# Fitting an antibody to an anti-sigma factor antagonist

How can an antibody cover a greasy patch while satisfying the charges around it? This mostly helical site on an anti-sigma factor antagonist from Desulfobacterales mixes nonpolar side chains with lysine, arginine and aspartate. Burying nonpolar surface is generally favorable, but a charge stripped of water needs a partner in return.

All structures and binding outcomes here are computed predictions, not experimental measurements.

Target sequence: MELSKKDVDGTVVVSVRGKLDTVAASEFEKYIVEQVDKSENSLIVNMSELIYIASAGLRAVLAATKKLREKQKDILLVGLQKTVKDVFKIAGFLSFCKVFDTEESALEQI

Starting antibody Fv: VH: DVQLQESGPGLVKPSQSLSLTCSVTGYPINDDDFWSWIRQFPGNKLEWMGYILFDDITIFNPSLKSRFSITRDTSKNQFFLKLNSVTTEDTATYYCTRGGLYGFYFDFWGQGTSVTVSS VL: DIQLTQTTSSLSASLGDRVTISCRASQDIENKLNWYQQKPDGTVKLLIYYASNLHSGVPSRFTASGSGRDYSLAISNLEQEDIATYFCQQMDELPPTFGGGTKLEIK

This is the structural model for those sequences.
Amino acid sequence: MELSKKDVDGTVVVSVRGKLDTVAASEFEKYIVEQVDKSENSLIVNMSELIYIASAGLRAVLAATKKLREKQKDILLVGLQKTVKDVFKIAGFLSFCKVFDTEESALEQI
Amino acid sequence: DVQLQESGPGLVKPSQSLSLTCSVTGYPINDDDFWSWIRQFPGNKLEWMGYILFDDITIFNPSLKSRFSITRDTSKNQFFLKLNSVTTEDTATYYCTRGGLYGFYFDFWGQGTSVTVSS
Amino acid sequence: DIQLTQTTSSLSASLGDRVTISCRASQDIENKLNWYQQKPDGTVKLLIYYASNLHSGVPSRFTASGSGRDYSLAISNLEQEDIATYFCQQMDELPPTFGGGTKLEIK
């Protein structure tokens, strides 16, 4: 699993690549929660190169979502591959995560 | 070997609440699985009721509206259903299940417990 | 909600026969379909997941296929233990839904 971040007009965009398995999930959670704690804005997570997500990865997304909601902000997911999107869908996570095809479209909603 | 077993009353009066327990043995209730309730009506129709997963997140069938809840007690390796304001239409066999592969399929089922709602 | 139709409610066959049970979805479900066996005593087992994958411990005489809206379960070389009701279930969207079942009898 590889993580990176960039700032786009005051909004942090985190990119996650590879497999978000149970071992990788704690690193991912720490990484995204740190960005939520440092920012006043919504968080964009680009998952376009994410090929697998374990339930611990879903938990990490939920943790960040709860913290963002305390600030009246959202988590915006970008580029979900079909298999990963199916996991979010059947788990019921699409009802509280905003999903976009591109970073541009996600940024327009901020 | 994973085993699930339902327990609770077999007869409930209309307007009361139905409470059932699923006891899980041979496998811990963990964060990777979805723990579900499914019921089977007379005439064989199966209905998924909902599941509970990590952090006590619950997802319900919209058909149950706000009448239904699922809770769990990981220290006892059990999860529970509560169905409020029952009617005769809630007469069914109730199964507890494990939802494998993030709830995509139900790979282990309890034996089922018959519940009749009658005056 | 996605409806699953098993048009054959009951089916009778002889030991050693091959039978096919059909399931049709109300929309394309992209192979997100499972098959279950319910024995007469009420016990339920997963047979097939994701349209064609055999679950661990299921005999190879069970096979399944399909795509889009149309799916089937085939049982070859029927045995007495195959007396059961067979259900399809979709996992394309919430709520997961089941077919009405097909009861298989031997003889």

Residues are numbered sequentially along each chain, without an antibody numbering scheme. Each mutant is compared with the parent, meaning the best design so far.

## 1. Heavy-chain F54S and I57W, light-chain E30A and L94D

In heavy-chain CDR-H2, F54 rests against target S55, L58, R59 and F93, and I57 against target L62 and F93. Light-chain E30 forms a salt bridge with target K82, while light-chain L94 touches target I90.

The mutant scores far below the parent and is dropped. No reliable complex emerges. Losing an aromatic ring and a charge pair could be costly, but the mutations cannot be judged separately.

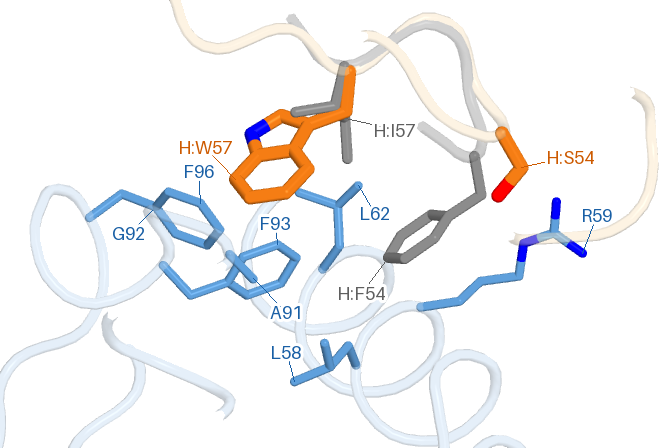
Heavy-chain F54S and I57W are overlaid on the parent's pose near target L58, R59, L62 and F93, with old side chains gray, new ones orange and target residues blue. Each close-up shows one of several predicted models, with close polar atoms joined by dashes; only those that persist from model to model count as bonds in the text.

## 2. Heavy-chain F34Y and I59Y

F34, in CDR-H1, lies against target A91. I59, in CDR-H2, only grazes target A91 and G92.

Predicted affinity increases, and both mutations carry forward. Y34 contacts target I90 and A91 and hydrogen-bonds to the A91 backbone, while Y59 has no lasting contact. Heavy-chain Y51 and L53 gain packing against target I90 and A91, respectively, though heavy-chain I57 slips from target L62. The added hydrogen bond may help, but neither mutation is tested alone here.

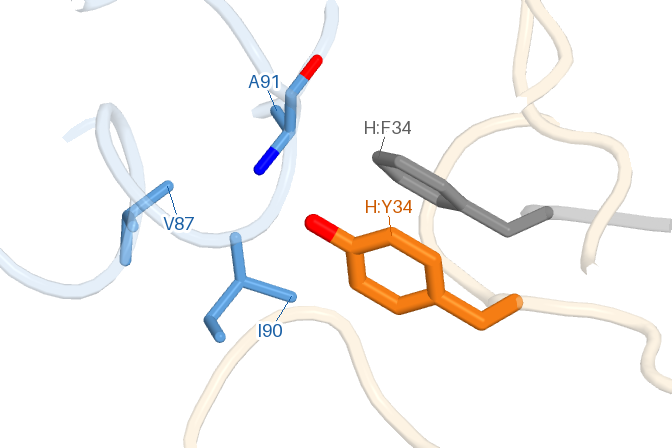
Heavy-chain F34Y is shown with target V87, I90 and A91.

## 3. Light-chain N31D

N31 sits in CDR-L1 and makes no consistent contact with the target.

The calculation favors the mutant, which becomes the parent. D31 is equally detached, although heavy-chain Y102 gains contact with target T83. Longer-range attraction to the target's lysines is conceivable, but no direct contact of D31 explains the gain.

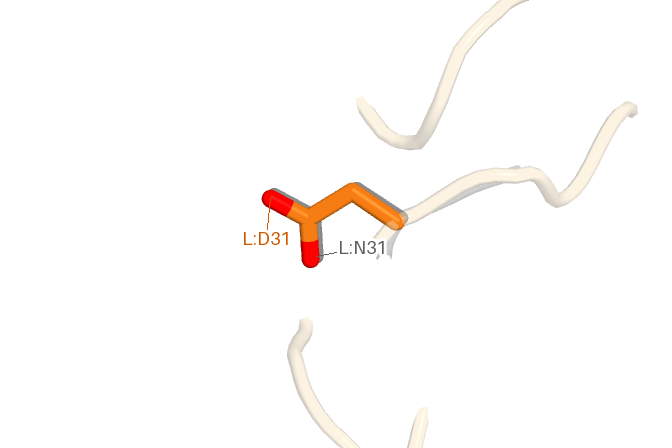
Light-chain N31D is shown, with no target residue near enough to draw.

## 4. Heavy-chain Y59I

This mutation restores the original isoleucine in CDR-H2, replacing a tyrosine that has no stable target partner.

Predicted affinity decreases sharply, so Y59 stays. The mutant has no dependable bound structure, and the contacts do not say why. In this parent, tyrosine may support the interface indirectly.

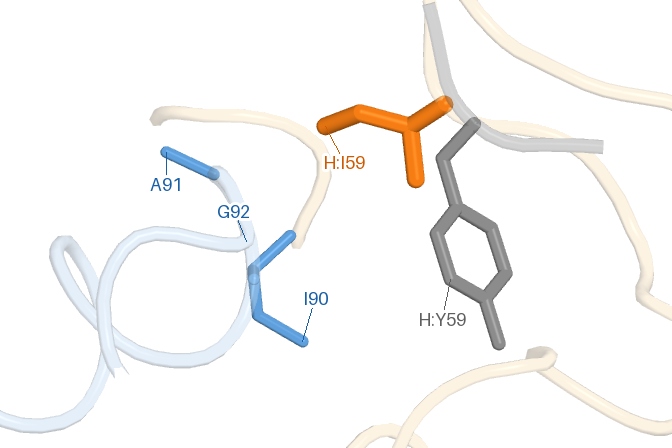
Heavy-chain Y59I is overlaid on the parent's pose beside target I90, A91 and G92.

## 5. Heavy-chain D33Y and Y102F, light-chain K32N and E93I

Heavy-chain D33 has no regular contact, whereas Y102, in CDR-H3, touches target Y52, T83 and V87 and hydrogen-bonds to the target I53 backbone. Light-chain K32 pairs with target D86 but lies near the like-charged target K89, which light-chain E93 brushes.

The combination is strongly disfavored by the calculation and is set aside. Its new contacts cannot be assigned reliably. Removing both the tyrosine hydroxyl and the lysine charge plausibly costs useful polar interactions.

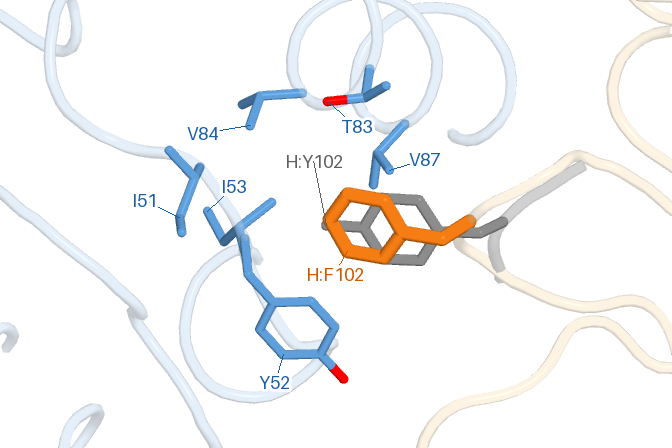
Heavy-chain Y102F appears among target I51, Y52, I53, T83 and V87.

## 6. Heavy-chain Y34F, D55R and Y102K, light-chain L94F

Heavy-chain Y34 bonds to the target A91 backbone, D55 in CDR-H2 pairs with target R59, and heavy-chain Y102 lies against target Y52, T83 and V87. Light-chain L94 contacts target I90.

These changes are predicted to weaken binding greatly, and the parent stands. No trustworthy pose results. Possible liabilities include an arginine facing target R59 and a lysine charge on a largely nonpolar surface.

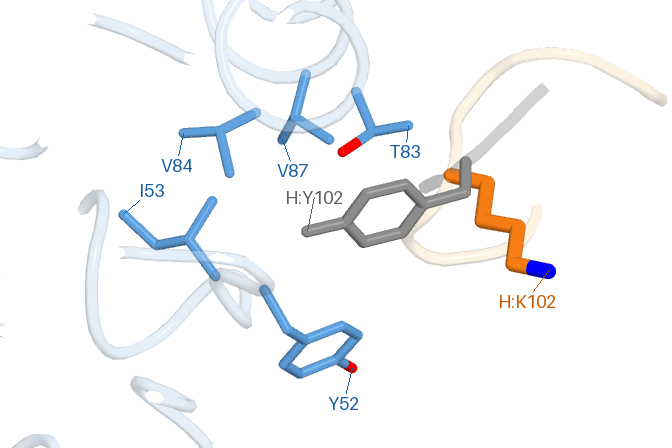
Heavy-chain Y102K is drawn with target Y52, I53, T83 and V87.

## 7. Heavy-chain Y102F

Y102 contacts target Y52, T83 and V87 and bonds to the target I53 backbone. Phenylalanine keeps its ring and removes only the hydroxyl.

This mutant scores far below the parent and is not kept. Its placement on the target is uncertain, but the isolated change suggests that this parent depends on the hydroxyl's hydrogen bond.

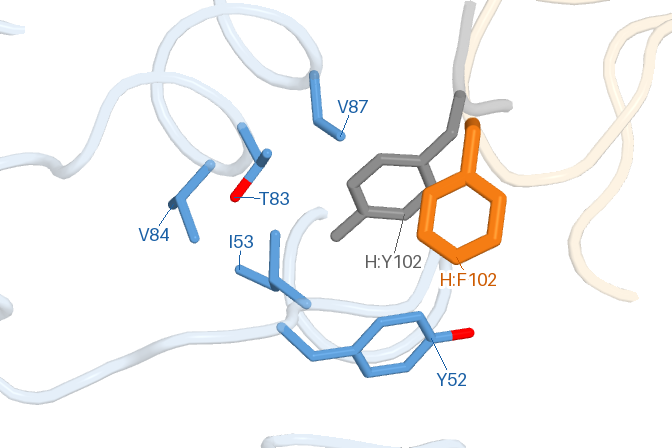
Heavy-chain Y102F is shown beside target Y52, I53, T83 and V87.

## 8. Light-chain D92T

D92, in CDR-L3, holds target K89 through a salt bridge and a hydrogen bond from its own backbone.

Predicted affinity decreases steeply, so aspartate remains. T92 only skims target K89 and I90, and heavy-chain Y102 loses contact with target T83. A neutral threonine probably cannot replace the carboxylate as the lysine's partner.

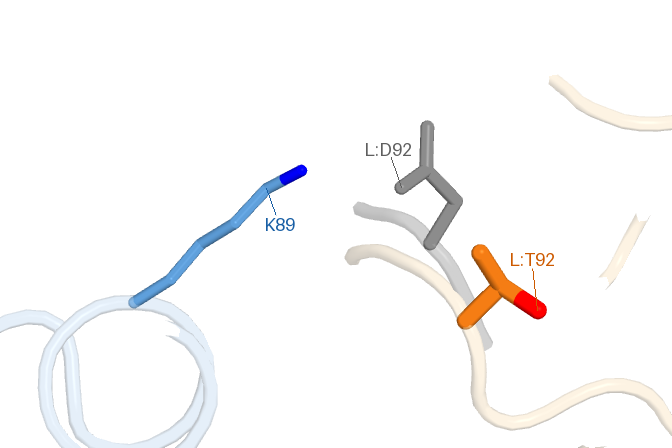
Light-chain D92T is shown with target K89.

## 9. Heavy-chain D31N and D55Y

Both aspartates form salt bridges with target R59. The backbone of D31, in CDR-H1, also bonds to target S55.

The calculation heavily disfavors the pair, and neither is retained. N31 loses regular contact, while Y55 still touches target R59 without balancing its charge. Other losses include the bond from heavy-chain D32 to the target S55 backbone and the contact of heavy-chain F54 with target F93. Depriving the arginine of its acidic partners is a likely cause.

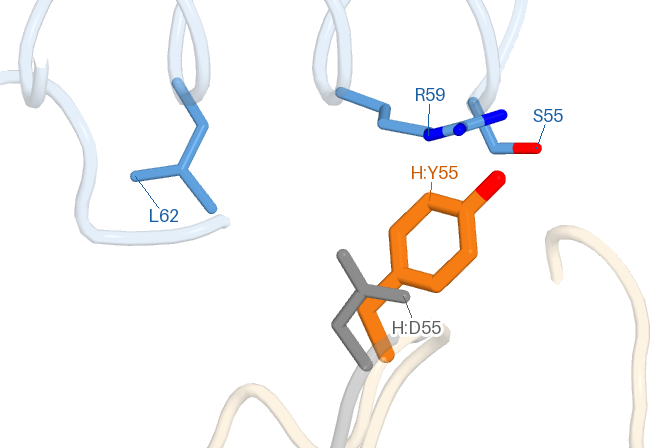
Heavy-chain D55Y appears with target S55, R59 and L62.

## 10. Heavy-chain Y105R

Y105 belongs to CDR-H3 and has no persistent target contact in this parent.

The mutation is predicted to weaken binding substantially and is dropped. R105 finds no partner either. Light-chain K32 gains packing against target D86, but heavy-chain D31 loses its links to target S55 and R59, and heavy-chain D32 its bond to the S55 backbone. These changes in other loops suggest that the antibody sits differently.

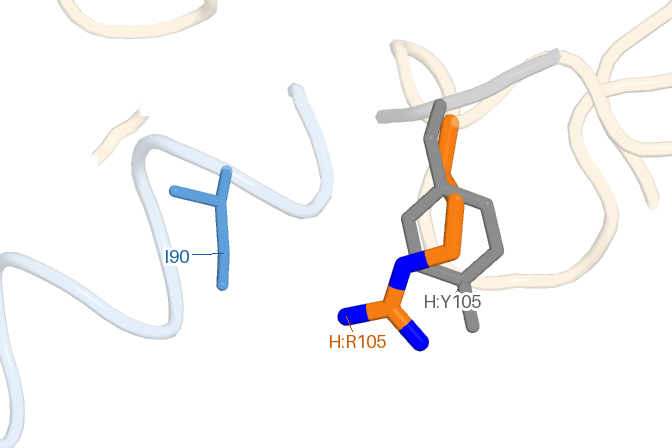
Heavy-chain Y105R is shown near target I90, with the parent overlaid on the mutant's pose.

## 11. Heavy-chain G103L, light-chain K32R

G103, in CDR-H3, makes no sustained contact. K32, in CDR-L1, pairs with target D86 close to target K89.

The mutant falls far below the parent in the calculation and is discarded. L103 remains unengaged. R32 keeps the salt bridge and adds packing against target D86, but approaches the positive target K82, while heavy-chain Y51 gains target A91. These contacts do not clearly explain the loss; perhaps the loop needs glycine's backbone freedom.

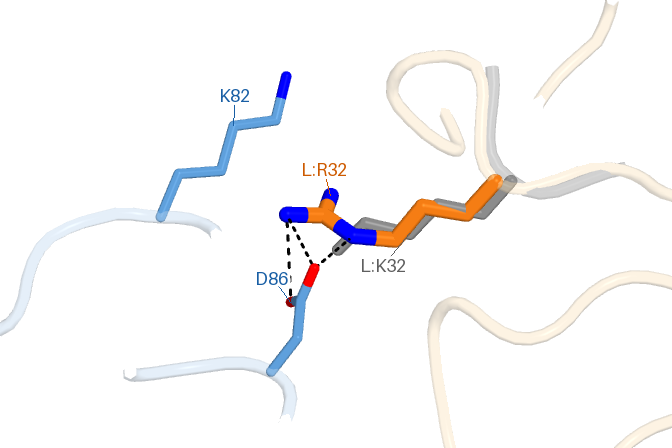
Light-chain K32R is drawn with target K82 and D86.

## 12. Heavy-chain I57L, Y59I and Y102F, light-chain K32R

Heavy-chain I57 grazes target L62, A91 and F93, while heavy-chain Y59 lacks a regular partner. Heavy-chain Y102 meets target Y52, T83, V87 and the I53 backbone. Light-chain K32 pairs with target D86.

Predicted affinity increases, and all four mutations enter the parent. L57 brushes target F93, I59 contacts target A91, and F102 lies against target Y52, A54 and V87. R32 keeps the bridge to target D86, despite nearby target K82 and K89. Light-chain E30 and Y50 gain hydrogen bonds to target K82 and D86, respectively, and light-chain M91 reaches target I90. Heavy-chain Y34 loses its hydrogen bond, and heavy-chain L101 its contacts with target A54 and V87.

Y59I and Y102F are each strongly disfavored alone, as is K32R alongside G103L. This combination may let the interface settle differently, with new light-chain bonds offsetting lost heavy-chain ones. A mutation's effect evidently depends on its background.

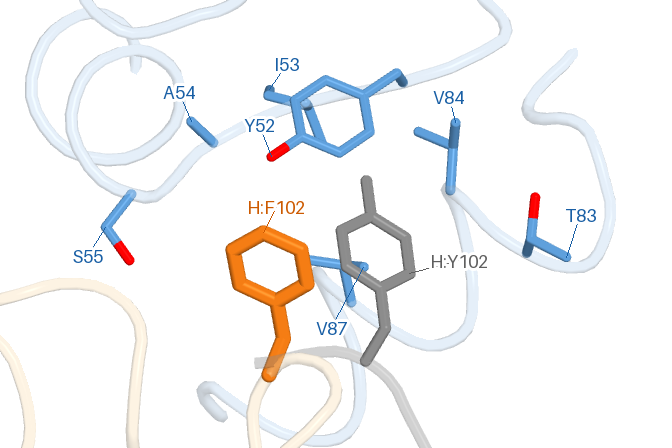
Heavy-chain Y102F appears among target Y52, I53, A54, T83 and V87.

## 13. Light-chain Y50F and D92Y

Y50, in CDR-L2, touches target K82 and hydrogen-bonds to target D86. The backbone of D92 bonds to target K89.

The pair is predicted to weaken binding markedly, leaving the parent in place. F50 scarcely reaches target D86, while Y92 preserves the backbone bond. Hydrogen bonds from light-chain E30 to target K82 and from heavy-chain D32 to the target S55 backbone disappear. The missing hydroxyl, the missing negative charge or both could be responsible.

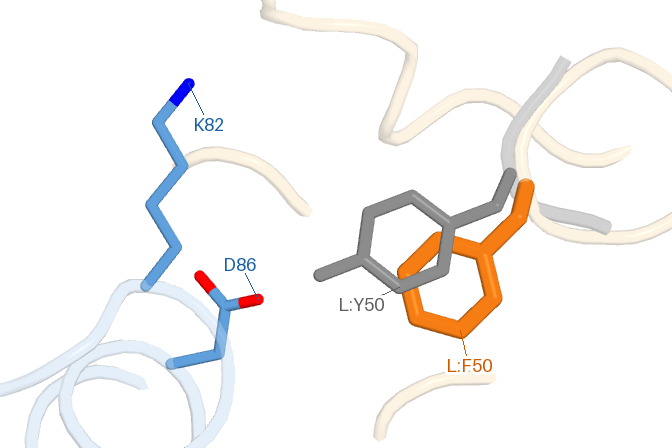
Light-chain Y50F is shown beside target K82 and D86.

## 14. Heavy-chain L57F and I59L

In CDR-H2, L57 lightly touches target F93, and I59 rests on target A91.

The mutant is strongly disfavored by the calculation and goes no further. With no reliable complex, the cause is unclear. Both positions stay hydrophobic, so size or branching may matter.

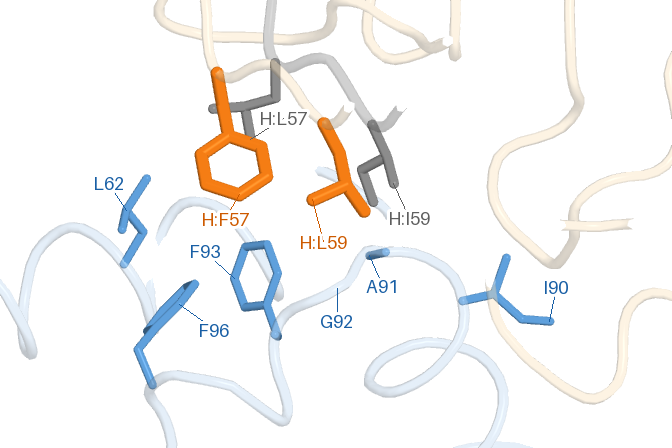
Heavy-chain L57F and I59L are drawn with target L62, I90, A91 and F93.

## 15. Heavy-chain G100R and F104P

Within CDR-H3, G100 has no consistent contact, while F104 leans against target I90.

The pair is predicted to strengthen binding and is carried forward. R100 only grazes target I90, and P104 makes no lasting contact. In the stretch of loop between them, heavy-chain L101 gains target V87 and I90, and heavy-chain F102 exchanges target A54 for I51. Heavy-chain Y34 loses target A91. Replacing glycine and introducing proline both restrict a backbone, so together they may shape the loop to present its hydrophobic residues better.

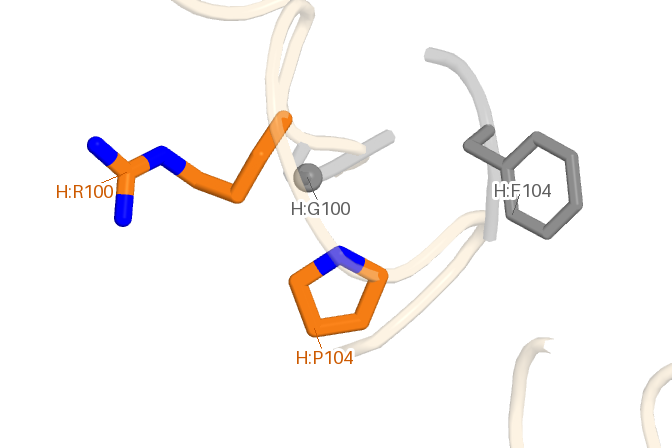
Heavy-chain G100R and F104P are shown with the parent overlaid on the mutant's pose and no target residue near enough to draw.

## 16. Heavy-chain G103L, light-chain M91N

Heavy-chain G103 still has no regular partner. M91, in CDR-L3, skims target K89 and I90.

The mutant scores below the parent and is not adopted. L103 gains no stable contact, and N91 brushes target I90. Heavy-chain Y105, which in this parent bonds to target D86 and touches target I90, loses both interactions. Leucine may disturb CDR-H3, although the light-chain change could contribute.

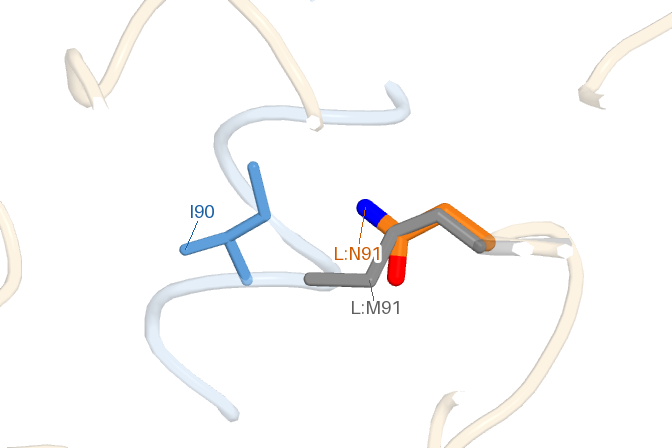
Light-chain M91N is shown with target I90.

## 17. Light-chain M91N and L94I

Both CDR-L3 residues make only glancing contacts, M91 with target K89 and I90, and L94 with target K89.

Predicted affinity is essentially unchanged, and the parent is retained. Both new residues graze target K89, while heavy-chain D55 loses packing against target R59. These peripheral positions seem to tolerate the pair, which points toward G103L as the likelier liability in the previous mutant.

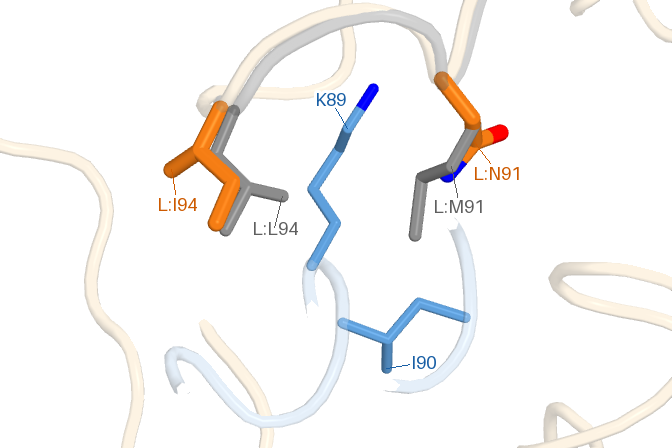
Light-chain M91N and L94I appear with target K89 and I90.

## What the predictions favor

The best design is mutant 15, which scores far above the starting antibody and has a confidently predicted interface. It carries heavy-chain F34Y, I57L, G100R, Y102F and F104P, plus light-chain N31D and K32R. Heavy-chain position 59 has returned to isoleucine.

Final antibody Fv: VH: DVQLQESGPGLVKPSQSLSLTCSVTGYPINDDDYWSWIRQFPGNKLEWMGYILFDDLTIFNPSLKSRFSITRDTSKNQFFLKLNSVTTEDTATYYCTRGRLFGPYFDFWGQGTSVTVSS VL: DIQLTQTTSSLSASLGDRVTISCRASQDIEDRLNWYQQKPDGTVKLLIYYASNLHSGVPSRFTASGSGRDYSLAISNLEQEDIATYFCQQMDELPPTFGGGTKLEIK

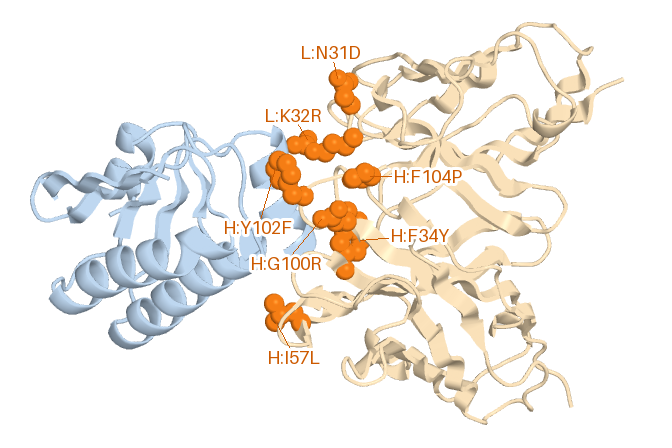
The final complex shows the target in pale blue and the antibody in pale orange, with side chains that differ from the start as orange spheres.

The predictions favor aromatic and aliphatic cover for the nonpolar surface. Heavy-chain Y34, Y51, L53, I59, L101 and Y105 surround target I90 and A91. Heavy-chain F54 covers target L58 and F93, while heavy-chain F102 meets target I51, Y52, T83 and V87. That last position appears to suit an aromatic ring, with phenylalanine favored over tyrosine only alongside other mutations.

Around this core, they favor complementary charges and hydrogen bonds. Heavy-chain D31 and D55 supply acids for target R59, as light-chain D92 does for target K89, and heavy-chain D32 bonds to target S55. Target D86 receives a positive charge from light-chain R32 and hydrogen bonds from light-chain Y50 and heavy-chain Y105.

The calculations argue against removing those acids or placing a positive charge opposite target R59. They also suggest keeping glycine at heavy-chain 103 and taking care with side-chain shape at heavy-chain 57 and 59. Even a residue with little target contact can change predicted affinity, so each mutation is best judged in the parent that will carry it.